A nanobody against bacterial dihydrofolate reductase

A methionine stood out in this site, part of the loop that closes over the active site of the target, bacterial dihydrofolate reductase. All structures and effects described here came from computer prediction, and none was confirmed by experiment.

Target: MTRPPDISLIVAMARNRVIGADNAMPWHLSADLKRFRALTLGKPVLMGRKTHESIGRVLPGRQNIILTRSPDFHAPGCTIVHDLGELATVCSGAPELMVIGGSAVYEALLPRARRLYLTLIDHDYPGDTYFPEFAAADWREISREDVRNDPDFPWPYSYLVLERASPEARCQ

Starting nanobody: EVKLVESGGGLVQPGGSLRLSCAASGSLSRFGLAGWYRQTPGKQRDLVADIISNGITNYGDSVKGRFTISRDNTKNTVYLQMNSLKPEDTAVYYCYGSRRFLPAYWGQGTQVTVSS

Predicted starting complex, target first:
Amino acid sequence: MTRPPDISLIVAMARNRVIGADNAMPWHLSADLKRFRALTLGKPVLMGRKTHESIGRVLPGRQNIILTRSPDFHAPGCTIVHDLGELATVCSGAPELMVIGGSAVYEALLPRARRLYLTLIDHDYPGDTYFPEFAAADWREISREDVRNDPDFPWPYSYLVLERASPEARCQ
Amino acid sequence: EVKLVESGGGLVQPGGSLRLSCAASGSLSRFGLAGWYRQTPGKQRDLVADIISNGITNYGDSVKGRFTISRDNTKNTVYLQMNSLKPEDTAVYYCYGSRRFLPAYWGQGTQVTVSS
């Protein structure tokens, strides 16, 4: 009856694949915040407990779903799930679920993802948290925007949308 | 709601020093990244420096080696020590605190003027 959502991951990462340091984003890039909001508004978003705590509030205009093993965890205004099997039910007909972090949640959901929304910063940052490895051959770039002259950010960056590649022919 | 209040700006001669402070009305620890931007009239904003909660720092090229950023979470304050000041450092200095996926909080700004 209810179709499960397509799973998308959305992430900003440094050239060395860092996505965080001490549970913080090590850069401030306001253009990426605007893109993140535009892509996620009106959709369910899935995050781990530490990511929710680093935000410090419910993200407005989106169903906030928190994956945690803590049975007594409470977050007013959020949907709590304890395993991935609950996602189809709690997303209730939404066509797309946006995975927003952290690294453990990205790693768990990457095998099931149909799309990656990437922001790639052309600079190395020190950090302790990384995006999971993925094979470029498994993904097809469907759009790309390169930004070299943002006056509010010192490094070039790119916005990519990748979709999971289909086999060229099923019986090959 | 958290407010950020800068202090320590003023007029100083070239080669002088100033220390800017940014006091958070709530817990500074809720900002994973905090720091300073500056804006010169008629120009875009420049990153001056920022600091992650674990002490990792980042500096703009024009201030590296002359400015030092620090944070004291027990006093809920971010500091910017500015040494060897040049006329080019004249600007309004804005404190900011950043969280994931939400707009940053900004202070009202404090004027620094480096002039003979």

Numbering runs sequentially along each chain, with no antibody scheme. The methionine was the target's Met25, and the binder's CDR3 lay against it and the hydrophobic surface of Leu33, Phe36 and Ile55. CDR2 met the target's Ala21 and Asp22, CDR1 covered Pro26 to His28, and the framework reached the loop around Asp152. The starting nanobody served as the current lead.

The first design changed the binder's Gly32 to Arg and Leu33 to Phe, both in CDR1. The glycine had grazed the target's Ala24, and the leucine had rested on Pro26, Trp27 and His28. The pair was predicted to be severely damaging. No reliable pose emerged, perhaps because larger side chains crowded the target loop.

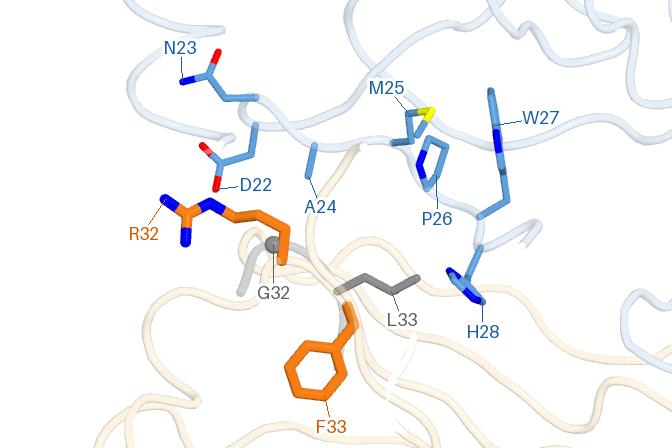
Binder edits Gly32 to Arg and Leu33 to Phe by target Ala24, Pro26, Trp27 and His28, with old side chains gray, new ones orange and target residues blue. Throughout, dashed lines are the polar contacts of just the one model drawn; a bond that most other predictions lack is treated as absent in the text.

Next, the binder's Ser53 went to Thr in CDR2 and Arg99 to Thr in CDR3. The serine had hydrogen bonded to the target's Asp22, and the arginine to the backbone of Ile55. The modelled interaction got weaker. Thr53 kept its bond, but Thr99, probably too short for the arginine's job, only brushed the target's Ser54. The binder's Tyr37 also lost its bond to the target's Asp152 backbone.

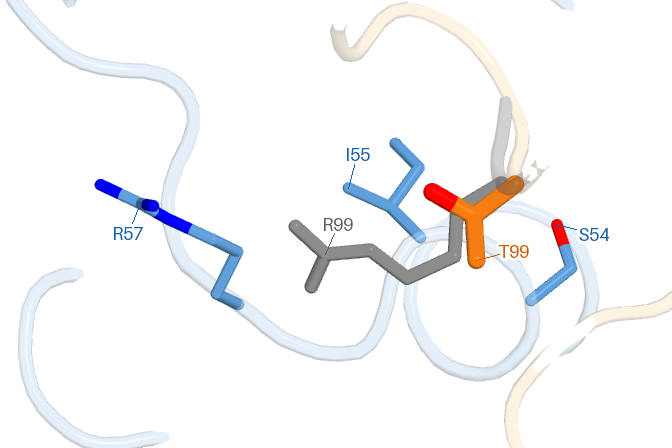
Binder edit Arg99 to Thr near target Ser54, Ile55 and Arg57.

Within CDR3, one design combined Tyr96 to Thr with Arg100 to Ser. The tyrosine had lain against the target's His28, while the arginine had leaned on Met25 and hydrogen bonded to the Ile19 backbone. This was expected to be a far weaker binder. Its placement was uncertain, and both short replacements may have fallen out of reach of the target.

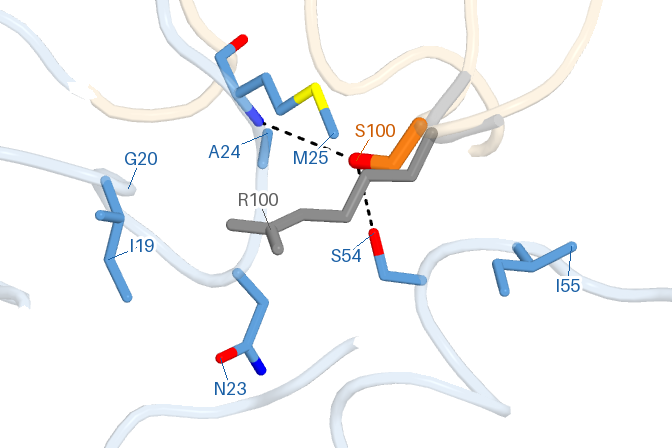
Binder edit Arg100 to Ser near target Ile19 and Met25.

The binder's Asn54 to Tyr was then paired with Leu102 to Tyr. The CDR2 asparagine had touched the target's Asp22, and the CDR3 leucine had sat against Ile55, Arg57 and Leu59. These edits were predicted to diminish binding sharply. The model found no convincing arrangement, and either ring could have been too bulky.

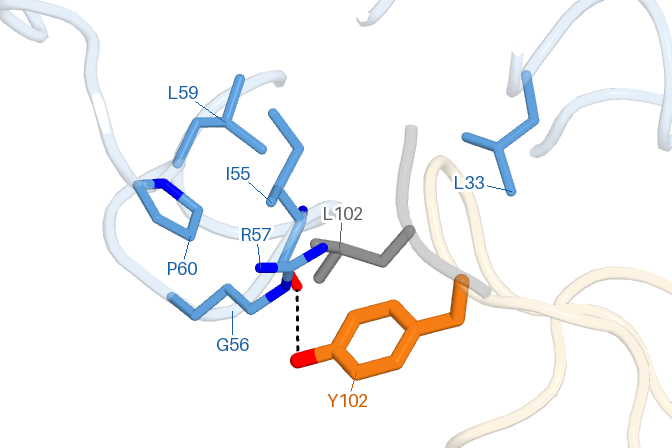
Binder edit Leu102 to Tyr beside target Ile55, Arg57 and Leu59.

Another CDR3 design took Ser98 to Val and Phe101 to Ile. The serine had skimmed the target's His28, whereas the phenylalanine had nestled among Phe36, Ile55, Leu59 and Ile100. The modelled interaction became much weaker, with no dependable pose. Isoleucine may fill that pocket less well than a flat ring, though the valine could also be responsible.

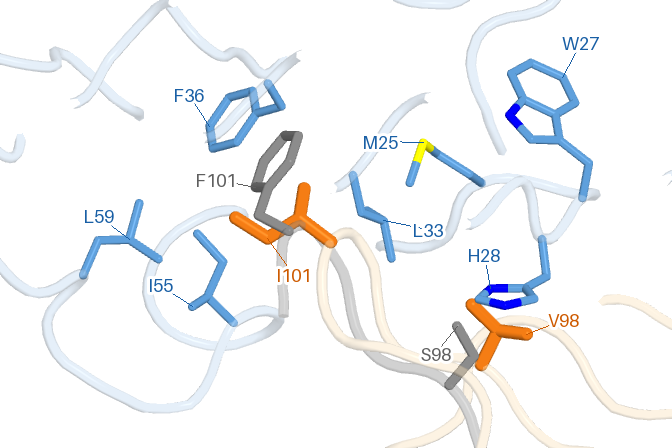
Binder edits Ser98 to Val and Phe101 to Ile near target His28, Phe36, Ile55 and Leu59.

The binder's Asn54 to Gly and Phe101 to Trp followed, replacing the side chain against the target's Asp22 and the ring in its Phe36 pocket. The combination was predicted to be advantageous and became the current lead. Gly54 made only glancing contact with Asp22. Trp101 kept the target's Phe36 and Ile55, trading Leu59 and Ile100 for Met25 and Asp32. The binder's Arg99 and Arg100 lost their bonds to the target backbone, but Arg100 gained one to the target's Ser54, and Ser98 one to His28. The broad indole may span the pocket better, and glycine may relax the CDR2 turn, but their contributions could not be separated.

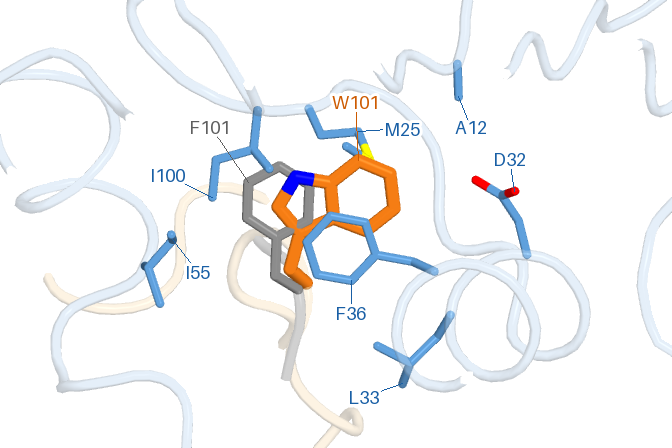
Binder edit Phe101 to Trp among target Met25, Asp32, Phe36 and Ile55.

On that background, the binder's Gly32 went to Ala and Arg100 to Phe. The glycine had lain just within reach of the target's Ala24, and the arginine had run along Met25, Ser54 and Ile55, bonding to the serine. Predicted binding fell steeply. No trustworthy pose was available, but phenylalanine cannot supply that hydrogen bond, and even a methyl at binder position 32 might be awkward.

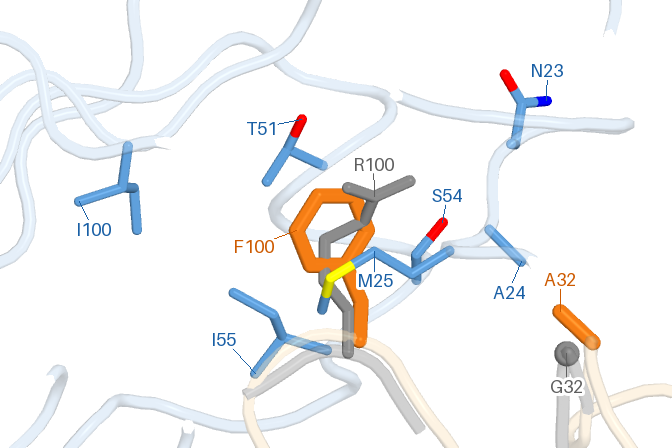
Binder edits Gly32 to Ala and Arg100 to Phe near target Ala24, Met25, Ser54 and Ile55.

A single CDR2 edit, Ile52 to Ala, trimmed a side chain that had touched the target's Ala21, Asp22, Ala24 and Pro26. It was predicted to boost binding and was carried forward into the current lead. Ala52 kept only Ala21 and Asp22, but the binder's Gly55 gained a backbone hydrogen bond to Asp22. In the framework, Arg45 formed a main-chain bond with the target's Pro151, and Tyr37 replaced Leu47 against Pro154. Although the binder's Ser98 lost its bond to the target's His28, removing bulk seems to have let CDR2 settle closer.

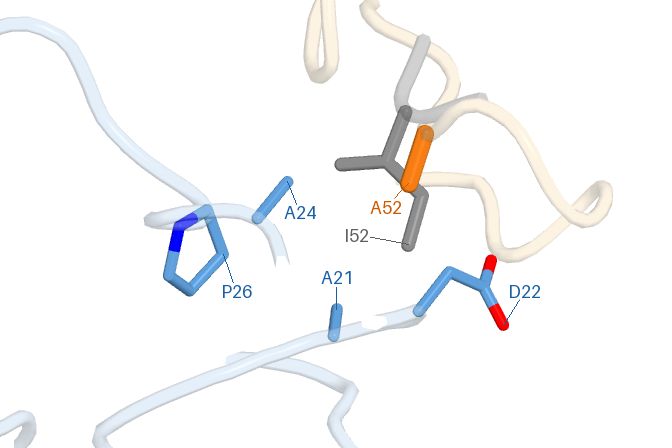
Binder edit Ile52 to Ala beside target Ala21, Asp22, Ala24 and Pro26.

Then came Asp50 to Glu in CDR2 and Ala104 to Arg in CDR3. The aspartate had scarcely reached the target's Pro26, and the alanine had rested on His28. The result was expected to be a much weaker binder. Glu50 grazed Pro26 and Tyr125, and Arg104 stayed on His28. However, the binder's Tyr37, Arg45 and Ile56 lost contacts with the target's Pro154, Pro151 and Asp128, respectively, suggesting that the longer side chains shifted the nanobody.

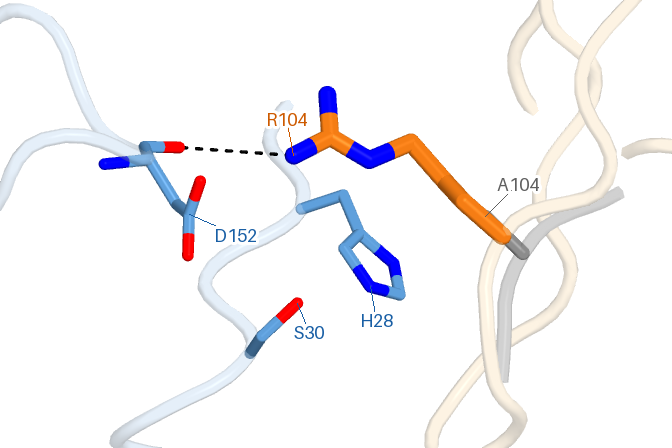
Binder edit Ala104 to Arg near target His28, Ser30 and Asp152.

The binder's Leu33 to Asn was tried with Gly54 to Tyr. The leucine had covered the target's Pro26 and Trp27, and the glycine backbone by now bonded to Asp22. Together they were predicted to be highly damaging, leaving the pose unresolved. An amide is a poor match for those nonpolar rings, and tyrosine may have strained the CDR2 turn.

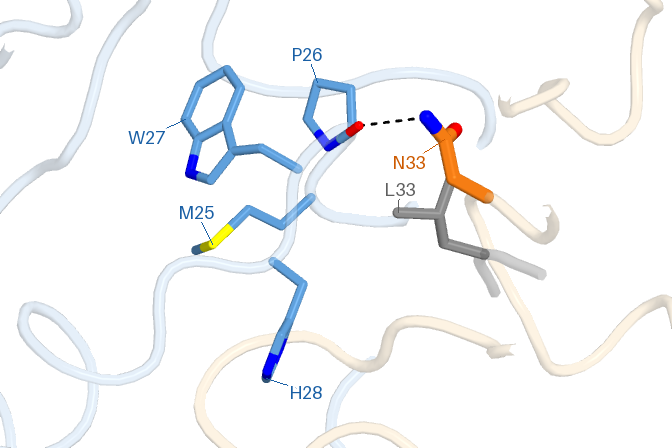
Binder edit Leu33 to Asn beside target Pro26 and Trp27.

In another design, the binder's Ala52 went to Met and Arg100 to Gly. The alanine had abutted the target's Ala21 and Asp22, and the arginine had spanned Met25, Ser54 and Ile55. The modelled interaction weakened greatly, and no settled complex appeared. Methionine put bulk back where trimming had helped, while glycine removed the arginine's whole side chain, so either could account for the loss.

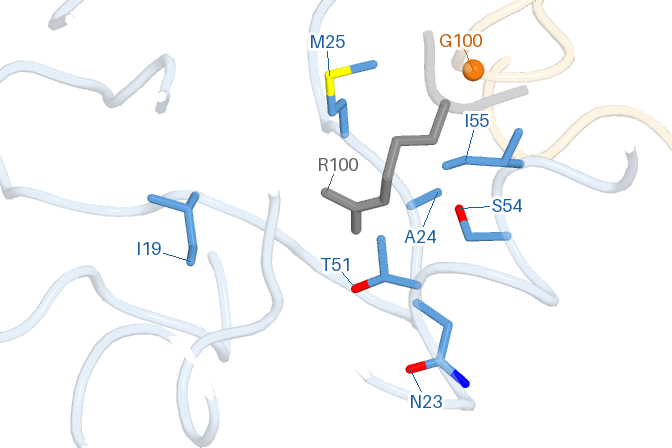
Binder edit Arg100 to Gly near target Met25, Ser54 and Ile55.

CDR3 next received Trp101 to Arg and Pro103 to Ile. The tryptophan had contacted the target's Met25, Asp32, Leu33, Phe36 and Ile55, and the proline had lain on Leu33. A far weaker binder was expected. The pose was doubtful, plausibly because a charge entered a largely greasy pocket or because the loop lost the proline's rigidity.

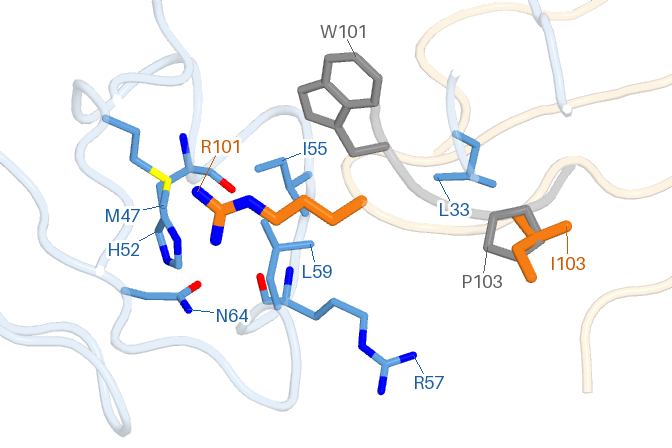
Binder edits Trp101 to Arg and Pro103 to Ile, laid onto the earlier design's pose, near target Leu33, Ile55, Arg57 and Leu59.

The binder's Trp101 to Arg was also combined with Gly54 to His, altering both the pocket residue and the turn bonded to the target's Asp22. This was predicted to diminish binding drastically, without a credible pose. The arginine was the shared suspect, and the target's nearby Asp32 apparently offered no rescue, but the histidine could have contributed.

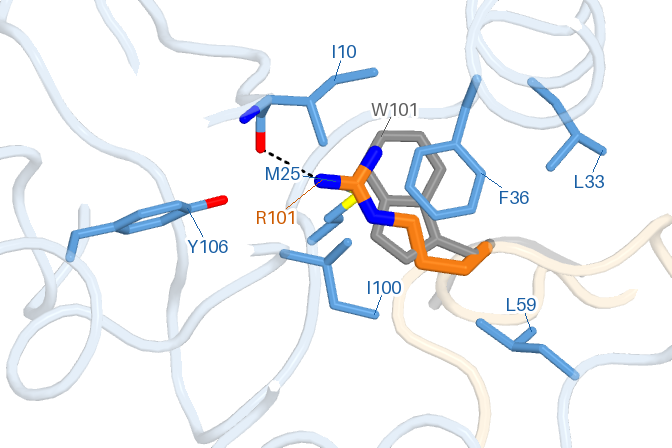
Binder edit Trp101 to Arg among target Met25, Leu33, Phe36 and Leu59.

Within CDR2, Asp50 to Val accompanied Gly54 to His. The aspartate had been marginally in touch with the target's Pro26, and the glycine had bonded to Asp22. The modelled interaction was far weaker. Val50 made no consistent contact, while His54 lay against the target's Asp128 and hydrogen bonded to it. The binder's Leu33 left the target's Trp27, and its Tyr37 left Pro154, so the new bond probably came with a less favorable seating.

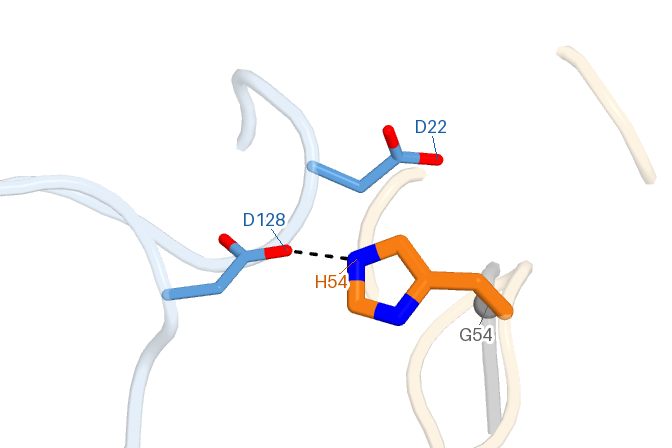
Binder edit Gly54 to His near target Asp22 and Asp128, with the old binder laid onto the new pose.

Thr57 to Leu in CDR2 and Tyr96 to Leu in CDR3 replaced residues that only brushed the target, at Pro126 and His28 respectively. This design was expected to be a stronger binder, and it became the current lead. Leu57 remained peripheral, but Leu96 sat properly against His28. The binder's Arg45 gained packing on the target's Asp152, while its Asn58 left Tyr125. A snugger fit at His28 is a plausible reason, though neither edit was tried alone.

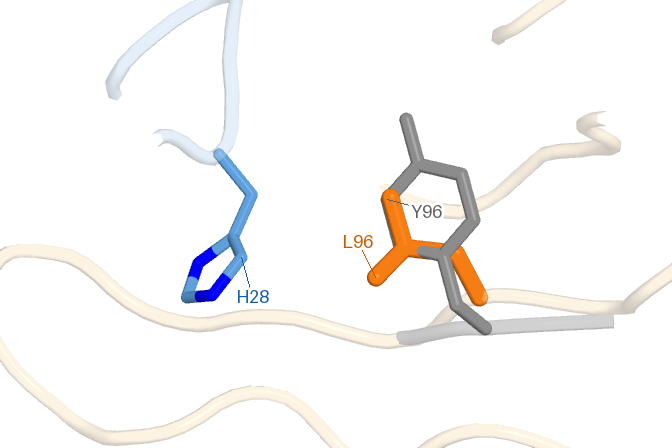
Binder edit Tyr96 to Leu beside target His28.

The binder's Ala52 to Pro was paired with Ser98 to Ile. The alanine had met the target's Ala21 and Asp22, and the serine had lightly touched His28. The edits were predicted to be very damaging, and the nanobody could not be placed with confidence. Proline may have distorted CDR2, and isoleucine, branched like the earlier valine, may have crowded CDR3.

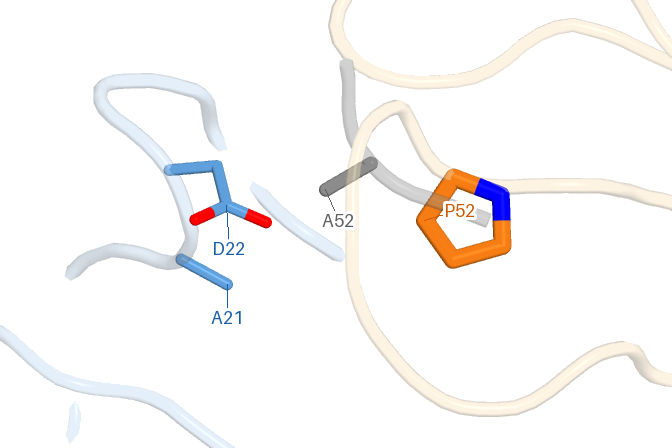
Binder edit Ala52 to Pro beside target Ala21 and Asp22.

The best design overall carried Ile52 to Ala, Asn54 to Gly, Thr57 to Leu, Tyr96 to Leu and Phe101 to Trp. It had a confidently modelled interface and was expected to be a far stronger binder than the start.

Best design: EVKLVESGGGLVQPGGSLRLSCAASGSLSRFGLAGWYRQTPGKQRDLVADIASGGILNYGDSVKGRFTISRDNTKNTVYLQMNSLKPEDTAVYYCLGSRRWLPAYWGQGTQVTVSS

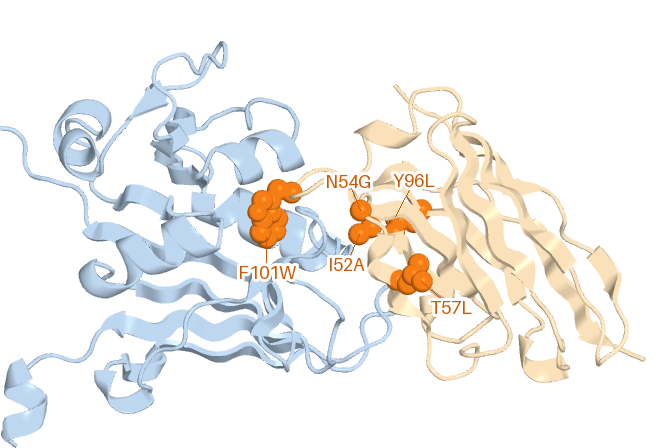
The whole final complex, with the target pale blue, the binder pale orange and side chains that differ from the start as orange spheres.

For this target, the predictions favored a large aromatic at binder position 101, with Trp in the pocket lined by the target's Met25, Leu33, Phe36 and Ile55. Beside it they favored keeping the binder's Arg100, long and able to bond to the target's Ser54, along with nonpolar Leu102 and Pro103. In CDR2 they favored small residues, Ala52 and Gly54, with the turn's backbone bonding to the target's Asp22. Leucines suited binder positions 33 and 96, against the target's Pro26 to His28 stretch, while framework residues 37, 44, 45 and 47 held the target loop from Asp150 to Trp155.

The predictions argued against Arg or Ile at binder position 101, replacing Arg100, bulk at 52 or 54, proline at 52, branched residues at 98, and changes to Gly32 or Asp50. Only Ile52 to Ala was tried alone, so most of these warnings rest on paired edits and remain inferences.